The target was DNA-directed RNA polymerase subunit H from the TACK group, or possibly one domain of it.

Target sequence: MNVEESLMVPKHEIVSEEEKAELIRRYGPLDLFPKILASDPMVERLGAKPGDLIRIYRDEGIYYRYVVGERRYQG

Starting minibinder sequence: QSKKKLKKASPKDIKKLIKILKKKFKKVLKKEKKKAKNAPPDEIYDFEKAERYLNKKTKEIEAKGDGDLEALSKAFNAAMLGITGQPVLYDLSQ

Folding the sequences together gives this model.
Amino acid sequence: MNVEESLMVPKHEIVSEEEKAELIRRYGPLDLFPKILASDPMVERLGAKPGDLIRIYRDEGIYYRYVVGERRYQG
Amino acid sequence: QSKKKLKKASPKDIKKLIKILKKKFKKVLKKEKKKAKNAPPDEIYDFEKAERYLNKKTKEIEAKGDGDLEALSKAFNAAMLGITGQPVLYDLSQ
Repeated sequence: MNVEESLMVPKHEIVSEEEKAELIRRYGPLDLFPKILASDPMVERLGAKPGDLIRIYRDEGIYYRYVVGERRYQG
Repeated sequence: QSKKKLKKASPKDIKKLIKILKKKFKKVLKKEKKKAKNAPPDEIYDFEKAERYLNKKTKEIEAKGDGDLEALSKAFNAAMLGITGQPVLYDLSQ
């Protein structure tokens, strides 16, 4: 991903383990959260791994994604 | 009496609130499903799981019969997060 694409892509960051625990307590199990594949280019760039929770900053607000492996790719 | 005021609602009121929240959830669900048609394949929503979760929790809340608004708020917020990816702070106990 080049610099101009980075400037148009929302900011992503790995949620701390403390905040992840708080979100689980507030919203329930991570399996209910929307997911993102570990092979996603932004996930790889961030260094996130399966089991991590990612926070995404968009114009309309914060989004959460739970990082999962290639299970869906294999079917 | 305090900010910890009654976290309970009458059976009639909790039933009415569940109906309202399910209507709102279904409206948002339809919108999010439409958006997901154009989503990248590596971003995954399980809309059916979120809807089943809400239906299960609201059924449990009605069956318990104690009018637990905090439980209802948590169930709704969890289901909404599941379909939108956004944290929703719908707090019925306040």

Nothing was measured in the laboratory, and all structures and changes in binding described here are computed predictions.

Step 1 made the edit G82A in helix 3 of the binder, where the glycine only grazed target L32 and P34. The variant was predicted to bind more tightly and became the parent sequence, the best design so far and the basis for further edits. A82 rested against target L32. Elsewhere, binder K74 gained a hydrogen bond to the backbone of target R25, and binder Y45 stopped packing against target R65. The added methyl group probably filled a small nonpolar gap, and alanine also suits a helix better than glycine does.

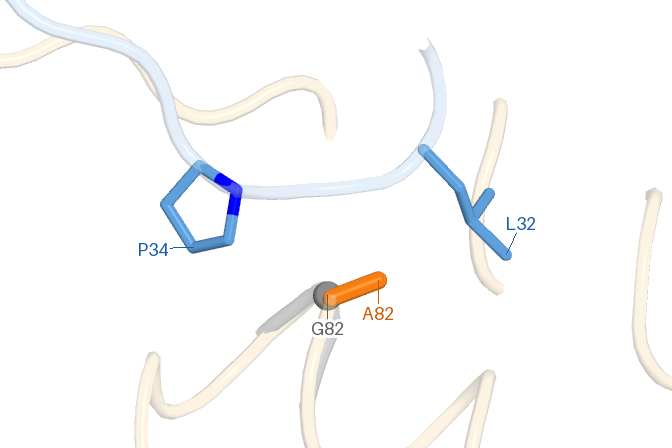
G82A beside target L32 and P34, with the old side chain in gray, the new one in orange and target residues in blue. Dashes in these pictures mark polar contacts in a single prediction; a bond that most other predictions lack is treated as absent in the text.

Step 2 combined N77H and P87N. Binder N77, in helix 3, lay against target Y27, and the loop residue P87 touched target Y27 and Y64. Together the edits were predicted to be damaging and were dropped. Both new residues kept those contacts, and N87 added hydrogen bonds to target Y27 and, backbone to backbone, to target I62. Losing the rigid proline may have outweighed these gains, but neither edit was tested alone.

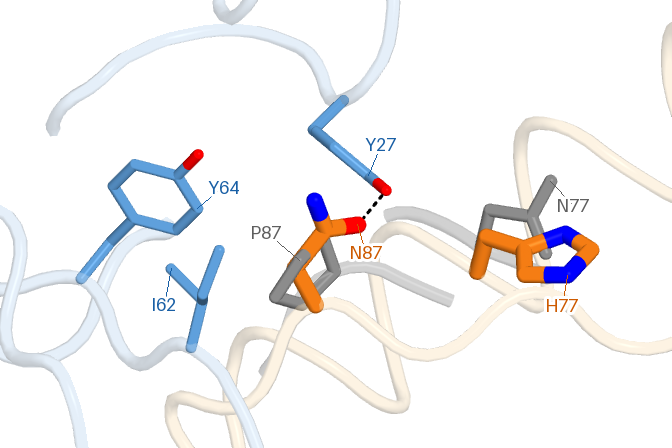
N77H and P87N with target Y27, I62 and Y64.

In step 3, L89F replaced a binder loop leucine that made only glancing contact with target R26 and Y27. The edit was predicted to be tolerated, with no clear gain, so the parent sequence stayed as it was. F89 leaned on target R26, a contact that was perhaps too peripheral to matter.

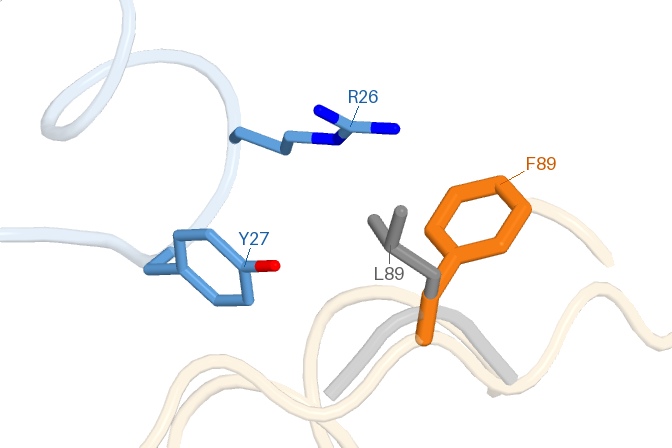
L89F near target R26 and Y27.

Step 4 introduced D46S at a binder loop position with no consistent target contact. Weaker binding was predicted, and the aspartate was kept. S46 formed a hydrogen bond to target K35, and binder K49 settled against target D31. These added contacts did not explain the outcome. One possibility is that a negative charge near target K35 was useful even without a direct salt bridge.

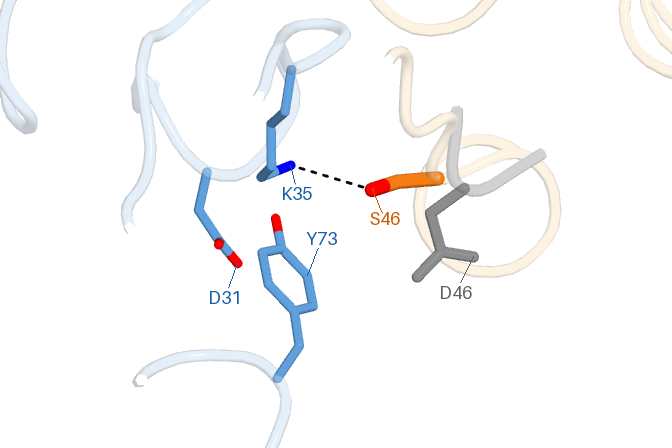
D46S with target D31, K35 and Y73.

Step 5 tested G85I in the binder loop after helix 3, where the glycine formed a backbone-to-backbone hydrogen bond with target Y64. This edit was predicted to be severely damaging and was discarded. The variant could not be placed reliably on the target, so its contacts were unknown. A bulky, branched side chain probably could not fit where the two backbones came so close, or could not adopt the loop conformation open to glycine.

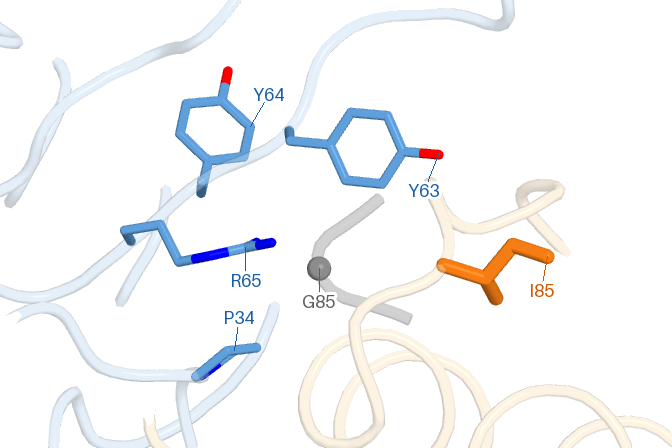
G85I laid onto the pose of the parent sequence, with target P34, Y63, Y64 and R65.

In step 6, A78G removed a methyl group in binder helix 3 that had rested on target Y27. The change was predicted to be advantageous and joined G82A in the parent sequence. G78 only brushed target Y27 and L32. Binder Q86 lost its hydrogen bond to target Y63, and binder K49 came near the like-charged target K35. None of this accounted for the improvement, although the helix may have settled a little differently against the target.

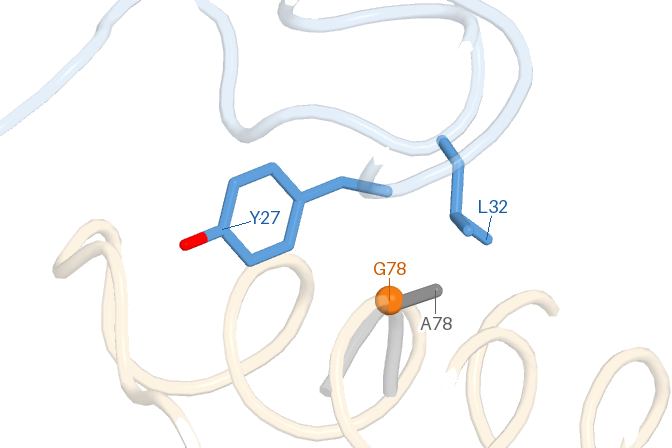
A78G beside target Y27 and L32.

The edit in step 7 was D42V. This binder loop aspartate paired its backbone with that of target L37 and touched both L37 and target D40, despite sharing the charge of the latter. The variant was predicted to bind more weakly and was set aside. V42 touched target I36 instead, and the backbone hydrogen bond was gone, as were those from binder Y45 to target R65 and from binder Q86 to the target E60 backbone. Losing the pairing with L37 probably cost more than removing the charge repulsion gained.

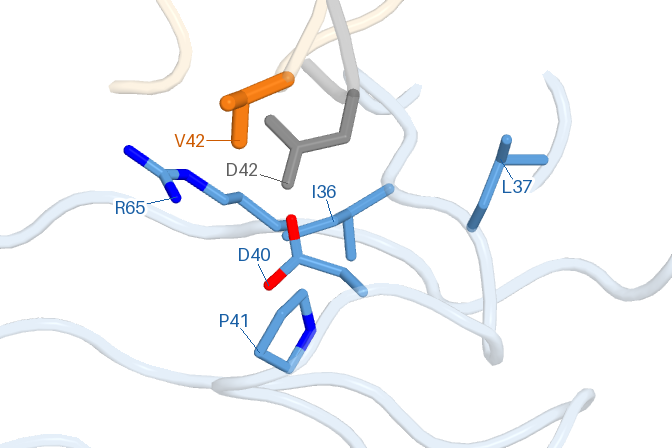
D42V with target I36, L37, D40, P41 and R65.

Step 8 applied E43I to the next residue of that loop, which formed salt bridges with target R58 and R65. The prediction was for essentially unchanged binding, and the glutamate remained. I43 made nonpolar contact with target I36 and R65, which may have made up for the lost charge pairing. The same hydrogen bonds from binder Y45 and Q86 disappeared as in step 7, suggesting that neither was essential.

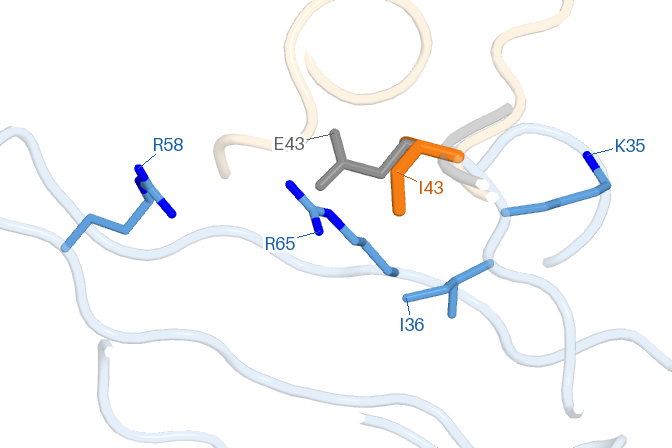
E43I with target K35, I36, R58 and R65.

Step 9 made the edit K57R in binder helix 2, at a lysine that had no lasting contact with the target. It was predicted to be tolerated without benefit and was not adopted. R57 did not engage the target either, although binder K49 gained contact with target L32. Little effect would be expected from an exchange that preserved charge away from the interface.

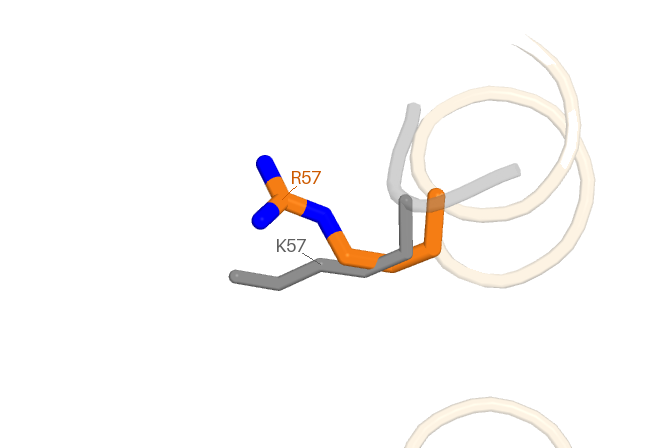
K57R, with no target residue close enough to be drawn.

Step 10 tested K49M, also in helix 2. The binder lysine formed a salt bridge with target D31 and a hydrogen bond to its backbone, while lying near the positive target K35. Predicted binding hardly changed, and the parent sequence was retained. M49 lay against target L32, binder K74 reached target Y27, and binder Q86 lost its bond to the target E60 backbone. Nonpolar contact and relief from repulsion plausibly balanced the loss of the interactions with D31.

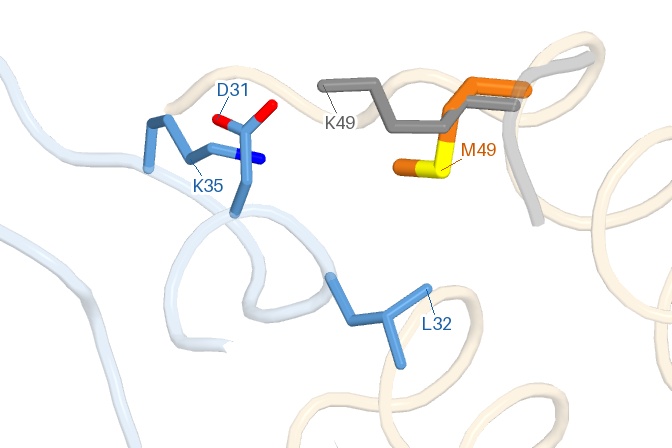
K49M with target D31, L32 and K35.

In step 11, D46F put an aromatic ring in place of the binder loop aspartate, which in this parent sequence just reached target Y73. The edit was predicted to be damaging and was not carried forward. F46 lay along target K35, and binder K49 was no longer close to that lysine. Serine and phenylalanine had thus both gained contact with K35 yet fared worse, which suggested that the aspartate contributed through its charge or by shaping the binder loop.

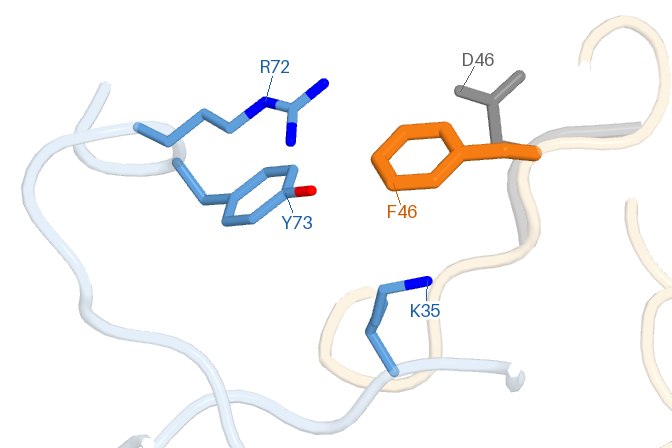
D46F with target K35, R72 and Y73.

Step 12 introduced G78R where the helix 3 glycine lightly touched target Y27 and L32. The resulting binder was predicted to bind more weakly, so G78 stayed. R78 lay against target Y27 and G28 and donated a hydrogen bond to the target R25 backbone. Binder K74 lost its own bond to that backbone and its contact with target R26. The arginine seemed to have displaced an existing interaction while bringing a positive charge to a largely nonpolar patch beside target arginines.

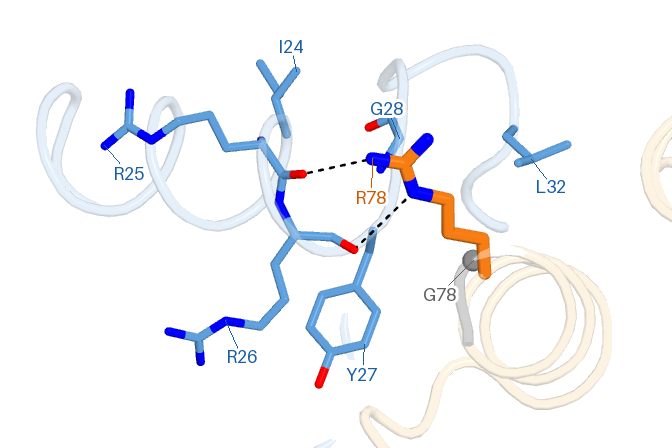
G78R with target I24, R25, R26, Y27, G28 and L32.

Step 13 made the edit Q86H. The binder loop glutamine rested on target Y63 and formed a hydrogen bond to the target E60 backbone. The substitution was predicted to be damaging, leaving the parent sequence unchanged. H86 touched target G61 and Y63 and bonded to the backbone of target I62 instead. Since the E60 bond had been lost without penalty in steps 8 and 10, the stiffer ring may simply have fitted this strand less well.

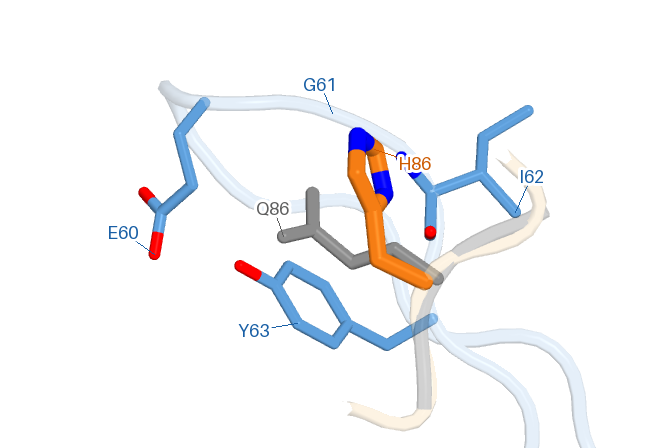
Q86H with target E60, G61, I62 and Y63.

In step 14, G85S added a small polar side chain to the binder residue whose backbone paired with target Y64. Binding was predicted to weaken, and the glycine was retained. S85 preserved the backbone hydrogen bond and touched target P34 and Y63, while binder Q86 switched its hydrogen bond from target E60 to Y63. The penalty was milder than for isoleucine, consistent with a cramped position or a loop geometry that favored glycine.

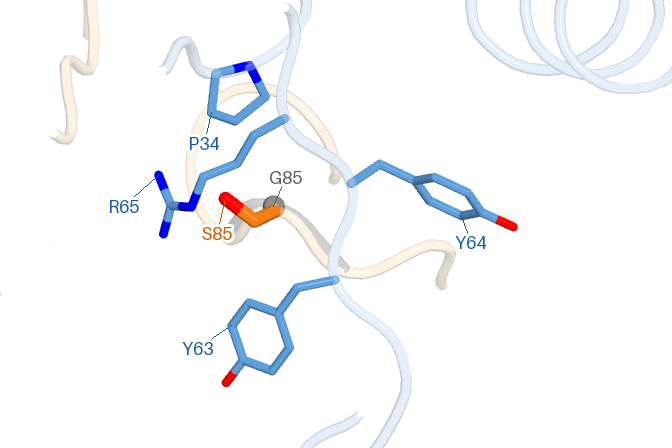
G85S with target P34, Y63, Y64 and R65.

Step 15 paired L54F with G78M. Binder L54, in helix 2, had no regular target contact, and G78 only skimmed target Y27 and L32. The double variant was predicted to bind more tightly, and both edits entered the parent sequence. F54 remained off the interface, whereas M78 spread across target Y27, G28, L32 and F33. Binder K49 and L89 gained contact with target L32 and R26, respectively, while binder A82 and K74 lost contact with those same residues. A flexible, uncharged methionine plausibly suited this nonpolar patch, but F54 could have helped within the binder fold, and the two effects were not separated.

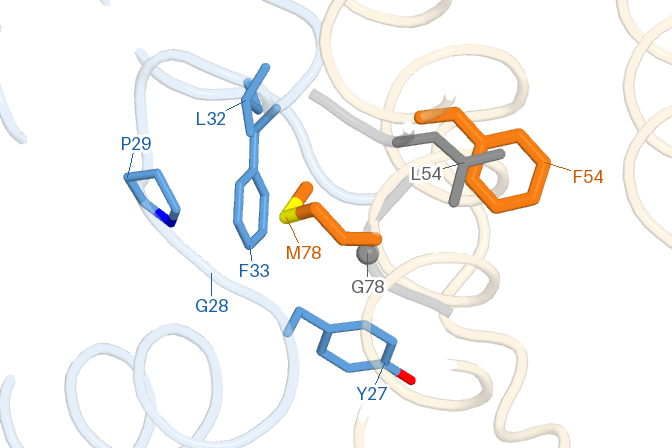
G78M and L54F, with target Y27, G28, P29, L32 and F33.

Step 16 tested L81R in binder helix 3, where the leucine nestled against target Y27 and F33. Much weaker binding was predicted, and the edit was discarded. No dependable model of the complex emerged, so new contacts could not be assigned. Burying a long, charged side chain against these aromatic rings probably disrupted the hydrophobic center of the interface.

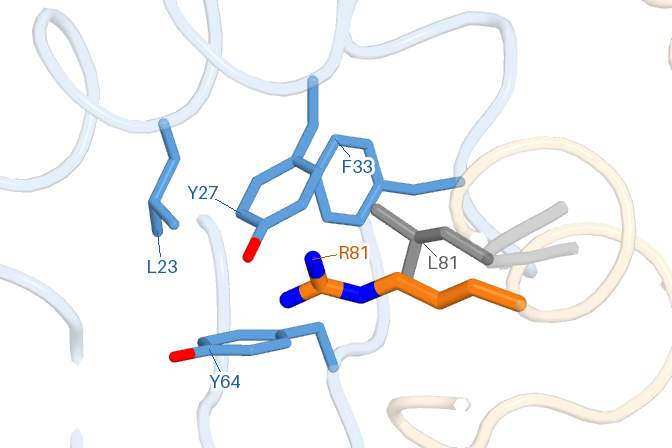
L81R with target L23, Y27, F33 and Y64.

Step 17 combined two binder loop edits, E43D and L89A. E43 formed a salt bridge with target R65, and L89 lay against target R26 and Y27. The pair was predicted to be tolerated but offered no advantage and was not kept. D43 maintained the salt bridge, while A89 fell out of contact. Binder I44 gained contact with target K35, and binder Q86 a hydrogen bond to target Y63. Compensation could not be excluded, but the result agreed with steps 3 and 8 in suggesting that both positions were permissive.

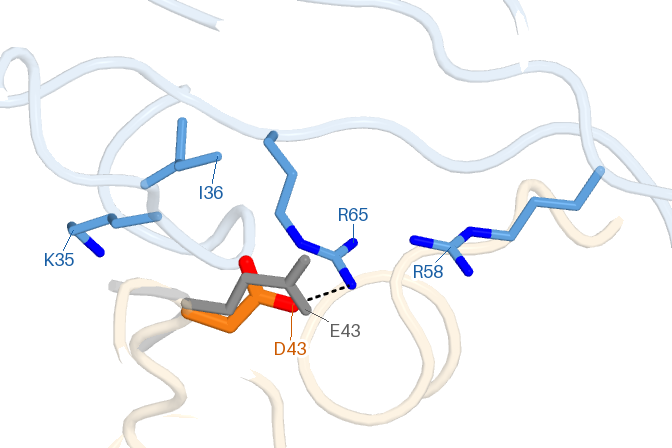
E43D with target K35, I36, R58 and R65.

In step 18, M78Y replaced the binder methionine covering target Y27, G28, L32 and F33. The variant was predicted to bind about as tightly as the parent sequence, which was retained. Y78 kept those contacts, reached target P29 and formed a hydrogen bond to its backbone, and binder A82 again touched target L32. The patch evidently had room for a ring, but methionine may already have supplied most of the useful packing.

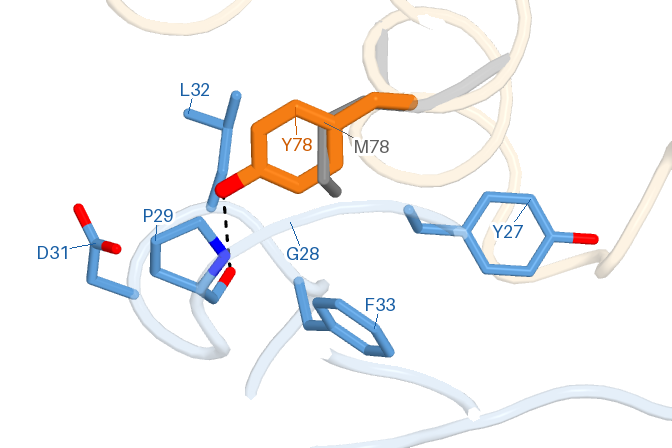
M78Y with target Y27, G28, P29, D31, L32 and F33.

The best design overall came from step 15 and differed from the start by L54F, A78M (by way of glycine) and G82A. It was predicted to bind far more tightly than the starting design, with a confidently modelled interface.

Final sequence: QSKKKLKKASPKDIKKLIKILKKKFKKVLKKEKKKAKNAPPDEIYDFEKAERYFNKKTKEIEAKGDGDLEALSKAFNMAMLAITGQPVLYDLSQ

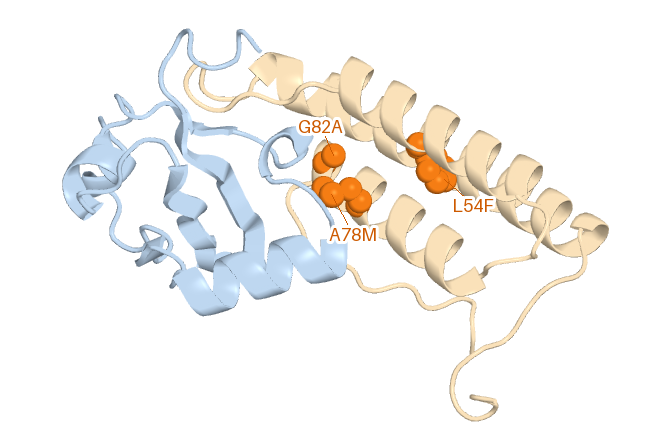
The final complex, with the target in pale blue, the binder in pale orange and side chains that differ from the start as orange spheres.

Taken together, the predictions favored a binder that covered the nonpolar patch of target Y27, L32 and F33 with uncharged residues from helix 3. Leucine suited binder position 81, and alanine was preferred to glycine at 82. At 78, methionine and tyrosine served equally in the presence of F54, although the earlier preference for glycine over alanine showed that size alone was no guide. Arginine was disfavored at both 78 and 81.

On either side of this patch, binder loops paired with the target backbone: D42 with target L37, I44 with target K35, and G85 with target Y64. The predictions favored keeping glycine at binder position 85, aspartate at 42 and 46, and glutamine at 86, and avoiding the combination of N77H and P87N. Binder positions 43, 49, 57 and 89 were more forgiving, and the salt bridges at 43 and 49 could each be exchanged for nonpolar contact. Extra hydrogen bonds or contacts were not in themselves predicted to tighten binding, particularly when they came at the cost of these favored loop residues.